The target is a protease complex subunit PrcB family protein from a Bacillota bacterium.

Target sequence: MGILCEVPFSTVDRVGRRQPGFSVVLSRKELVQLWAGLWQPPALPTIDFSRSCLVAAFMGEQPTGGYSVTITRIQAYERQVLVDLMVKKPAEDDPVPLVATFPGHLVEAPLDALPRGDVQFLFRGQEGPLGQLEVSL

Starting nanobody, numbered sequentially along the chain: EVQLQESGGGLVQAGGSLRLSCAASGRTDSIIVVGWFRQAPGKEREFVAEISWSGDSTYYADSVKGRFTISRDNAKNTVYLQMNSLKPEDTAVYYCAALAADNPLNYYWGQGTQVTVSS

Here is the predicted structure of the unmutated complex.
């Protein structure tokens, strides 16, 4: 029986793309591919993929401002990695810009805190499960 | 497969307390976490609290932090939600949910138990 362990992480950037979804980036090639799809991408970050991976969550295109997605917690368990998200939406009467936005959150996590082999990354929000990725670590 | 059965819901006045129970059966050795969600009429289902099946990890939604306590009794395969200082906005159907390694794409869900908090 395994133990659920906290995984430390740090923000790389808060940028997004048109399509919602999740990514786990394990190489510079994958990073370049992810960056090419971003909405107004910033400079390509330097990440040491021998020690780290990038975990990304994207809300996709939203009709107004006032939306955000934040990775708040990462936990490792045997062959699963649980990634918790806080998704915020504007209240009905909040004043928001009437312009499309592309919320996303990209974090760097240490590989030595993650399980090895075939791993499922499970993404969860306040309303329940949102998706998963199979990843070879 | 995991089966979940909630109990302990009911009608209570604001400021009161209730304790919900969630009994797990089946392949309980595959469970990673068990938690509670709630859904009020016309609203999206929302996370309330969760506890790891082993170890001491707990987590709470901001709206219930300090008022609700999640705990477990592994000898009984049961998770509890102690709800104190209840407010009318806590009125909802409360669902127990388990995330298990044998079905990681979806939670196992209980049938739900109604909690009604009158003003």

All structures and effects on binding described here are computed predictions, not laboratory measurements.

## Trial 1

The binder variant with serine 52 to asparagine, serine 57 to asparagine and asparagine 106 to aspartate is modelled as a stronger binder than the start. In CDR2, Asn52 keeps the contact with target Leu4 and adds Tyr77, while Asn57 trades a hydrogen bond to target Gln75 for contact with Leu4. In CDR3, Asp106 grazes target Pro129, and Ala101 gains a backbone hydrogen bond to target Gln120. The longer CDR2 amides may cover more surface, but no replacement is isolated. All three are carried forward.

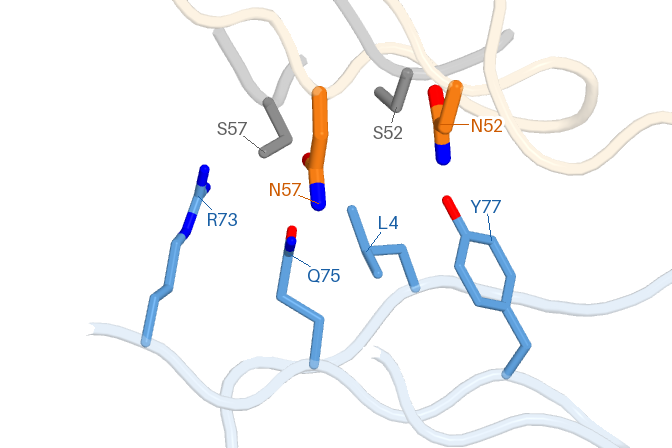
Serines 52 and 57 to asparagine, with old side chains gray, new ones orange, and target Leu4, Arg73, Gln75 and Tyr77 blue. Throughout, dashed lines are the polar contacts of just the one model drawn; the discussion ignores those that don't recur across predictions.

## Trial 2

With binder isoleucine 32 to leucine, serine 54 to leucine and alanine 101 to proline, the predicted complex appears far less stable than that of the best design so far. No reliable binding position emerges. The original residues make backbone-involving hydrogen bonds with target Tyr77, Gly2 and Gln120, respectively. Proline, which restricts the backbone and lacks an amide hydrogen, may disturb the last of these.

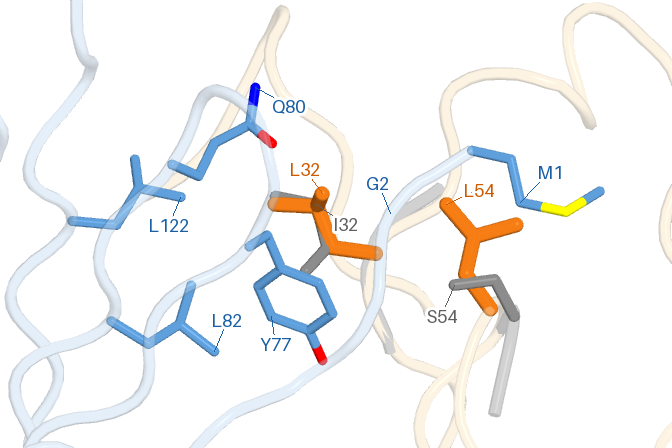
Isoleucine 32 and serine 54 to leucine, overlaid on the earlier complex near target Gly2, Tyr77 and Gln80.

## Trial 3

The binder is altered by serine 54 to aspartate, asparagine 57 to histidine and leucine 99 to isoleucine, and its predicted grip loosens greatly. Its placement is uncertain. Previously, Asn57 meets target Leu4, and Leu99 in CDR3 meets target Leu82. Isoleucine branches nearer the backbone and may fit that hydrophobic contact poorly.

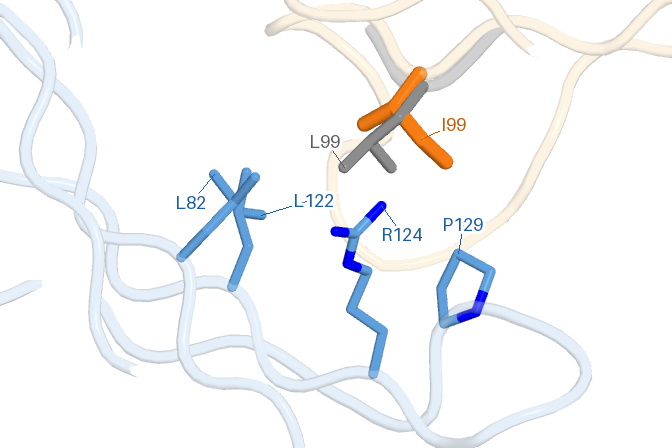
Leucine 99 to isoleucine, overlaid on the earlier complex near target Leu82 and Pro129.

## Trial 4

Binder asparagine 57 to serine with aspartate 106 to serine is computed to be negative for binding against the best design so far. Asn57 rests against target Leu4, whereas Ser57 only brushes Leu4, Arg73 and Gln75. Position 106 still grazes target Pro129, and binder Pro104 regains its starting contact with target Leu122. Serine's shorter reach at 57 may matter, as may the lost charge at 106.

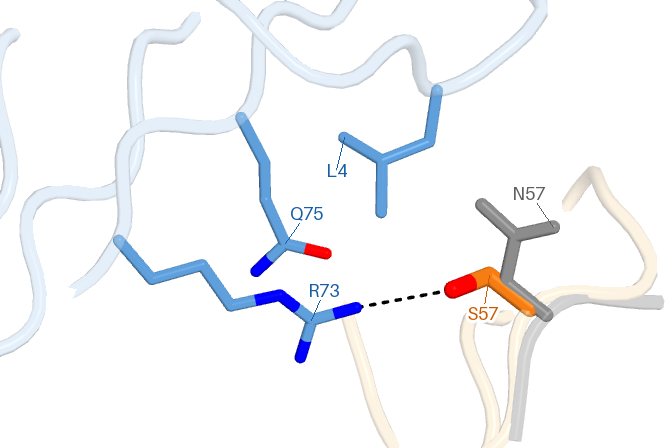
Asparagine 57 to serine, beside target Leu4, Arg73 and Gln75.

## Trial 5

With alanine 101 to tyrosine and tyrosine 107 to phenylalanine, the binder is predicted to rank far below the best design so far. Its new contacts cannot be trusted. A large ring may crowd the site where Ala101 bonds to target Gln120, while position 107, previously against target Gly128 and Pro129, loses its hydroxyl.

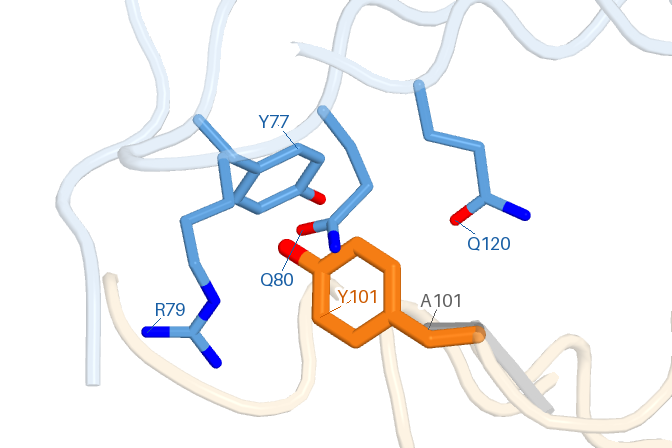
Alanine 101 to tyrosine, overlaid on the earlier complex near target Gln80 and Gln120.

## Trial 6

For binder isoleucine 32 to serine with tyrosine 59 to glutamate, binding is expected to be much weaker than for the best design so far. No dependable arrangement is found. In CDR1, serine removes the hydrophobic bulk that Ile32 sets against target Tyr77 and Gln80, a plausible cost. Tyr59 skims target Arg73, but an opposite charge there evidently does not rescue the pair.

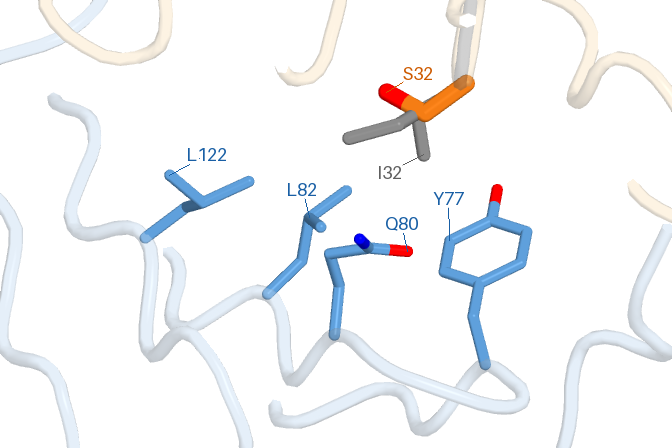
Isoleucine 32 to serine, overlaid on the earlier complex near target Tyr77 and Gln80.

## Trial 7

The variant with serine 54 to arginine and leucine 105 to isoleucine is modelled as a far weaker binder. Beforehand, binder Ser54 bonds to the backbone of target Gly2, and Leu105 lies against target Gly131. Fitting against a glycine may depend closely on side-chain shape, but the variant cannot be placed reliably enough to tell.

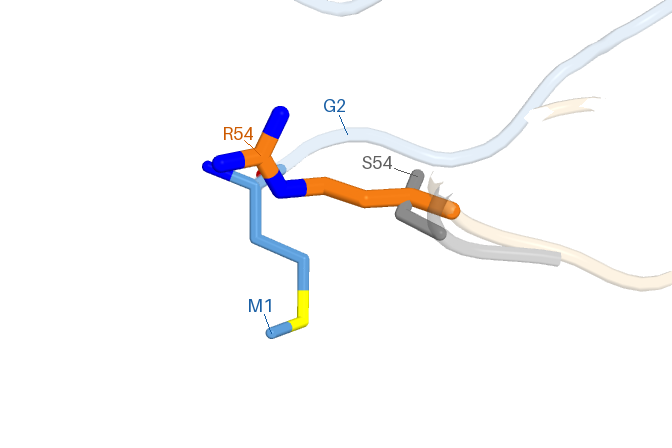
Serine 54 to arginine, overlaid on the earlier complex near target Met1 and Gly2.

## Trial 8

Carrying binder asparagine 52 to isoleucine, serine 54 to tryptophan and asparagine 57 to glycine, the modelled complex appears much less stable. Its geometry is unresolved. These CDR2 positions previously engage target Gly2, Leu4 and Tyr77. Exchanging their polar groups for two bulky hydrophobic residues and a flexible glycine may reshape the loop.

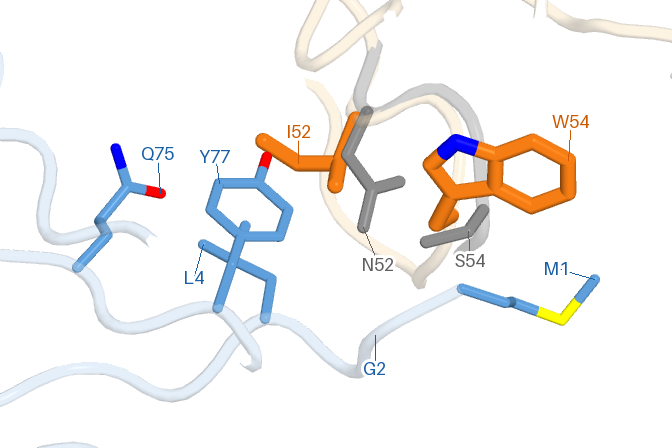
Asparagine 52 to isoleucine and serine 54 to tryptophan, overlaid on the earlier complex near target Gly2, Leu4 and Tyr77.

## Trial 9

The binder receives proline 104 to leucine and aspartate 106 to phenylalanine, and its computed hold slackens sharply. Pro104 originally contacts target Gln132, with Asp106 just reaching target Pro129. Losing proline's rigidity and adding a hydrophobic ring at the interface edge could unsettle CDR3, though the new structure is too uncertain to confirm this.

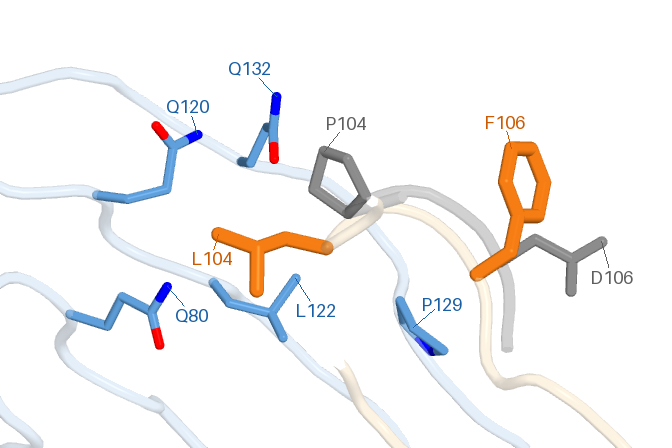
Proline 104 to leucine and aspartate 106 to phenylalanine, with target Pro129 and Gln132.

## Trial 10

Binder isoleucine 32 to asparagine, asparagine 52 to glutamine and asparagine 57 to serine give a strongly negative computed outcome. No clear binding mode remains. The original residues together cover target Leu4, Tyr77 and Gln80, a patch that may suit neither a polar residue at 32 nor a longer amide at 52.

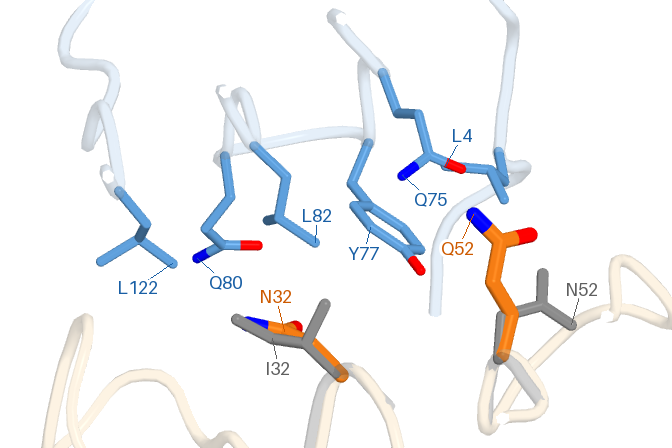
Isoleucine 32 to asparagine and asparagine 52 to glutamine, overlaid on the earlier complex near target Leu4, Tyr77 and Gln80.

## Trial 11

With isoleucine 32 to lysine and leucine 99 to isoleucine, the binder's predicted rank falls far below the best design so far. Its position is doubtful. Ile32 and Leu99 present nonpolar surfaces to target Tyr77 and Leu82, respectively, and burying lysine's charge there is probably costly.

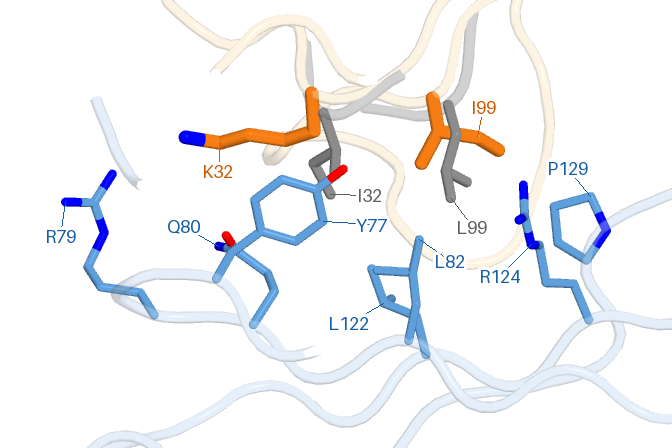
Isoleucine 32 to lysine and leucine 99 to isoleucine, overlaid on the earlier complex near target Tyr77 and Leu82.

## Trial 12

For binder leucine 99 to tryptophan with proline 104 to serine, much weaker binding is expected. No credible docking results. Tryptophan may be too large for leucine's place against target Leu82, and serine may loosen the loop where proline meets target Gln132.

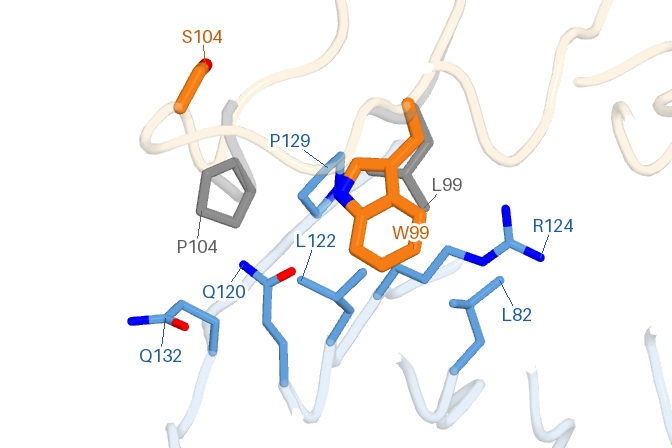
Leucine 99 to tryptophan and proline 104 to serine, overlaid on the earlier complex near target Leu82 and Gln132.

## Trial 13

The variant with serine 54 to arginine and alanine 100 to glycine is modelled as a stronger binder than the best design so far. Binder position 54 gives up its hydrogen bond to target Gly2 and only brushes Ile3. Position 100 makes no lasting contact before or after, but neighbouring Ala101 now rests on target Gln80, perhaps because glycine lets CDR3 adjust.

Arg54 also appears in trial 7, suggesting that either Ile105 causes that loss or Gly100 compensates for the arginine. Arg54 and Gly100 are both carried forward.

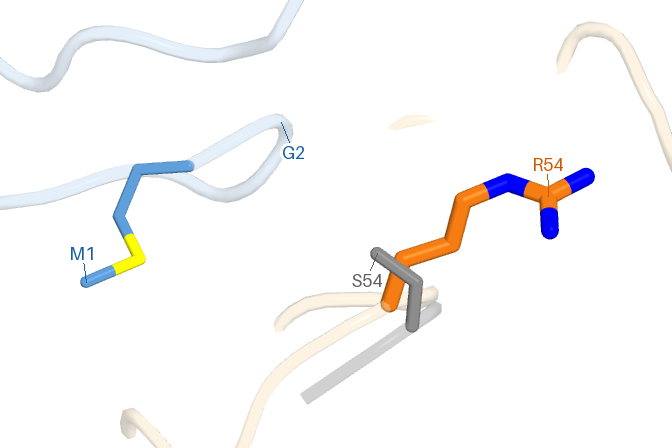
Serine 54 to arginine, with target Met1 and Gly2.

## Trial 14

Carrying binder tyrosine 59 to proline and tyrosine 107 to tryptophan, the predicted complex appears far less stable. It has no well-defined arrangement. In the best design so far, Tyr59 hydrogen-bonds to target Glu6 and Gln75 and leans on Arg73, while Tyr107 hydrogen-bonds to target Arg124. Both replacements remove a hydroxyl, probably sacrificing these bonds.

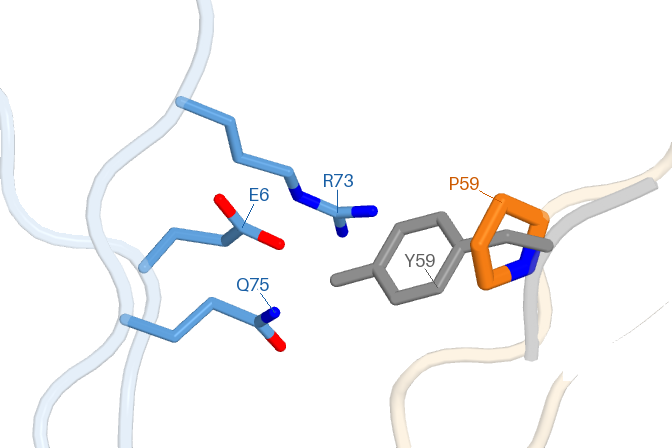
Tyrosine 59 to proline, overlaid on the earlier complex near target Glu6, Arg73 and Gln75.

## Trial 15

The binder is altered by proline 104 to leucine and leucine 105 to isoleucine, and its modelled grip weakens greatly. It also docks differently. Position 104 moves from target Gln132 to Tyr77 and Gln80, with a backbone hydrogen bond to Arg124, and position 105 leaves target Gly131 for Leu122 and Pro129. The original pair may help set the orientation of CDR3.

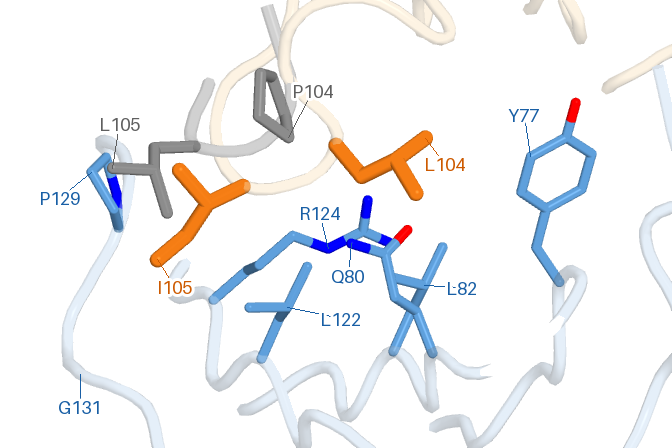
Proline 104 to leucine and leucine 105 to isoleucine, with the old binder overlaid on the new complex near target Tyr77, Leu122 and Arg124.

## Trial 16

Binder isoleucine 32 to leucine, asparagine 57 to lysine and leucine 99 to isoleucine are computed to be strongly negative for binding. The resulting contacts are unreliable. Asn57 lightly touches target Glu6 and Gln75, whereas Ile32 fits against target Tyr77 and Gln80, and Leu99 against target Leu82 and Pro129. Both isomer swaps preserve hydrophobicity, so shape may matter, although the lysine could also be responsible.

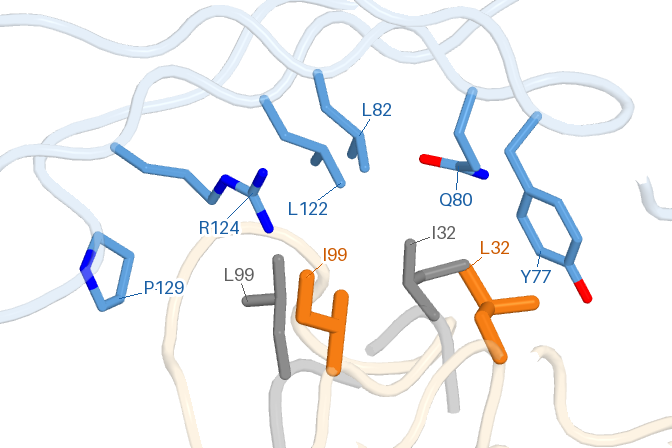
Isoleucine 32 to leucine and leucine 99 to isoleucine, with target Tyr77, Gln80, Leu82 and Pro129.

## Trial 17

With valine 33 to glutamate and tyrosine 59 to leucine, the binder is predicted to rank far below the best design so far. It finds no convincing placement. Val33 grazes target Tyr77, Leu82 and Arg124, a partly nonpolar setting that may disfavor a carboxylate. Leucine's side chain cannot reproduce the hydrogen bonds from Tyr59 to target Glu6 and Gln75.

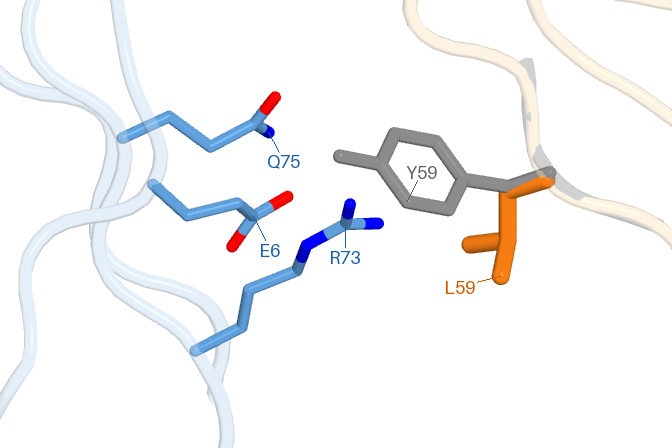
Tyrosine 59 to leucine, overlaid on the earlier complex near target Glu6, Arg73 and Gln75.

## Trial 18

For binder isoleucine 32 to valine, asparagine 52 to glutamine and tyrosine 59 to glutamate, far weaker binding is expected. The interface is poorly defined. Valine offers target Tyr77 less surface, glutamine may overshoot the hydrogen bond that Asn52 makes to that residue, and glutamate may repel target Glu6.

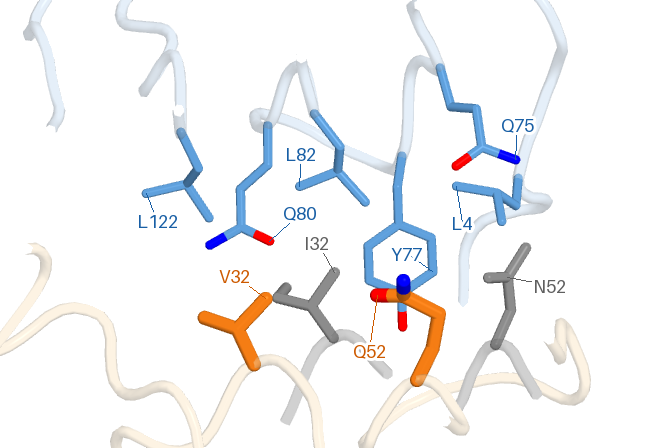
Isoleucine 32 to valine and asparagine 52 to glutamine, with target Leu4, Tyr77 and Gln80.

## What the predictions favor

The best design overall comes from trial 13 and carries Asn52, Arg54, Asn57, Gly100 and Asp106. It is predicted to bind far better than the start, with moderate confidence in its interface.

Final sequence: EVQLQESGGGLVQAGGSLRLSCAASGRTDSIIVVGWFRQAPGKEREFVAEINWRGDNTYYADSVKGRFTISRDNAKNTVYLQMNSLKPEDTAVYYCAALGADNPLDYYWGQGTQVTVSS

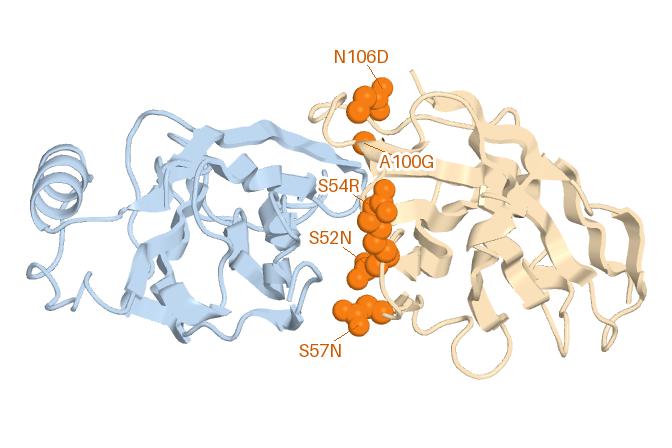
The final complex, with the target pale blue, the binder pale orange and side chains that differ from the start as orange spheres.

The predictions favor closely fitting hydrophobic binder residues: Ile32 against target Tyr77 and Gln80, Leu99 against Leu82 and Pro129, and Pro104 and Leu105 against Gln132 and Gly131. Around these, they favor hydrogen bonds from a short amide at binder position 52 to target Tyr77, from tyrosine at 59 to Glu6 and Gln75, and from tyrosine at 107 to Arg124. The binder's small Ala101 adds a backbone bond to target Gln120, and Glu50, never varied, forms a salt bridge with target Arg124.

Binder positions 54, 57, 100 and 106 accept some replacements, depending on what accompanies them. The predictions disfavor combinations that alter the shape or polarity of Ile32 or Leu99, replace Tyr59 or Tyr107, enlarge Ala101, or disturb Pro104 and Leu105, although none of these changes is tested alone.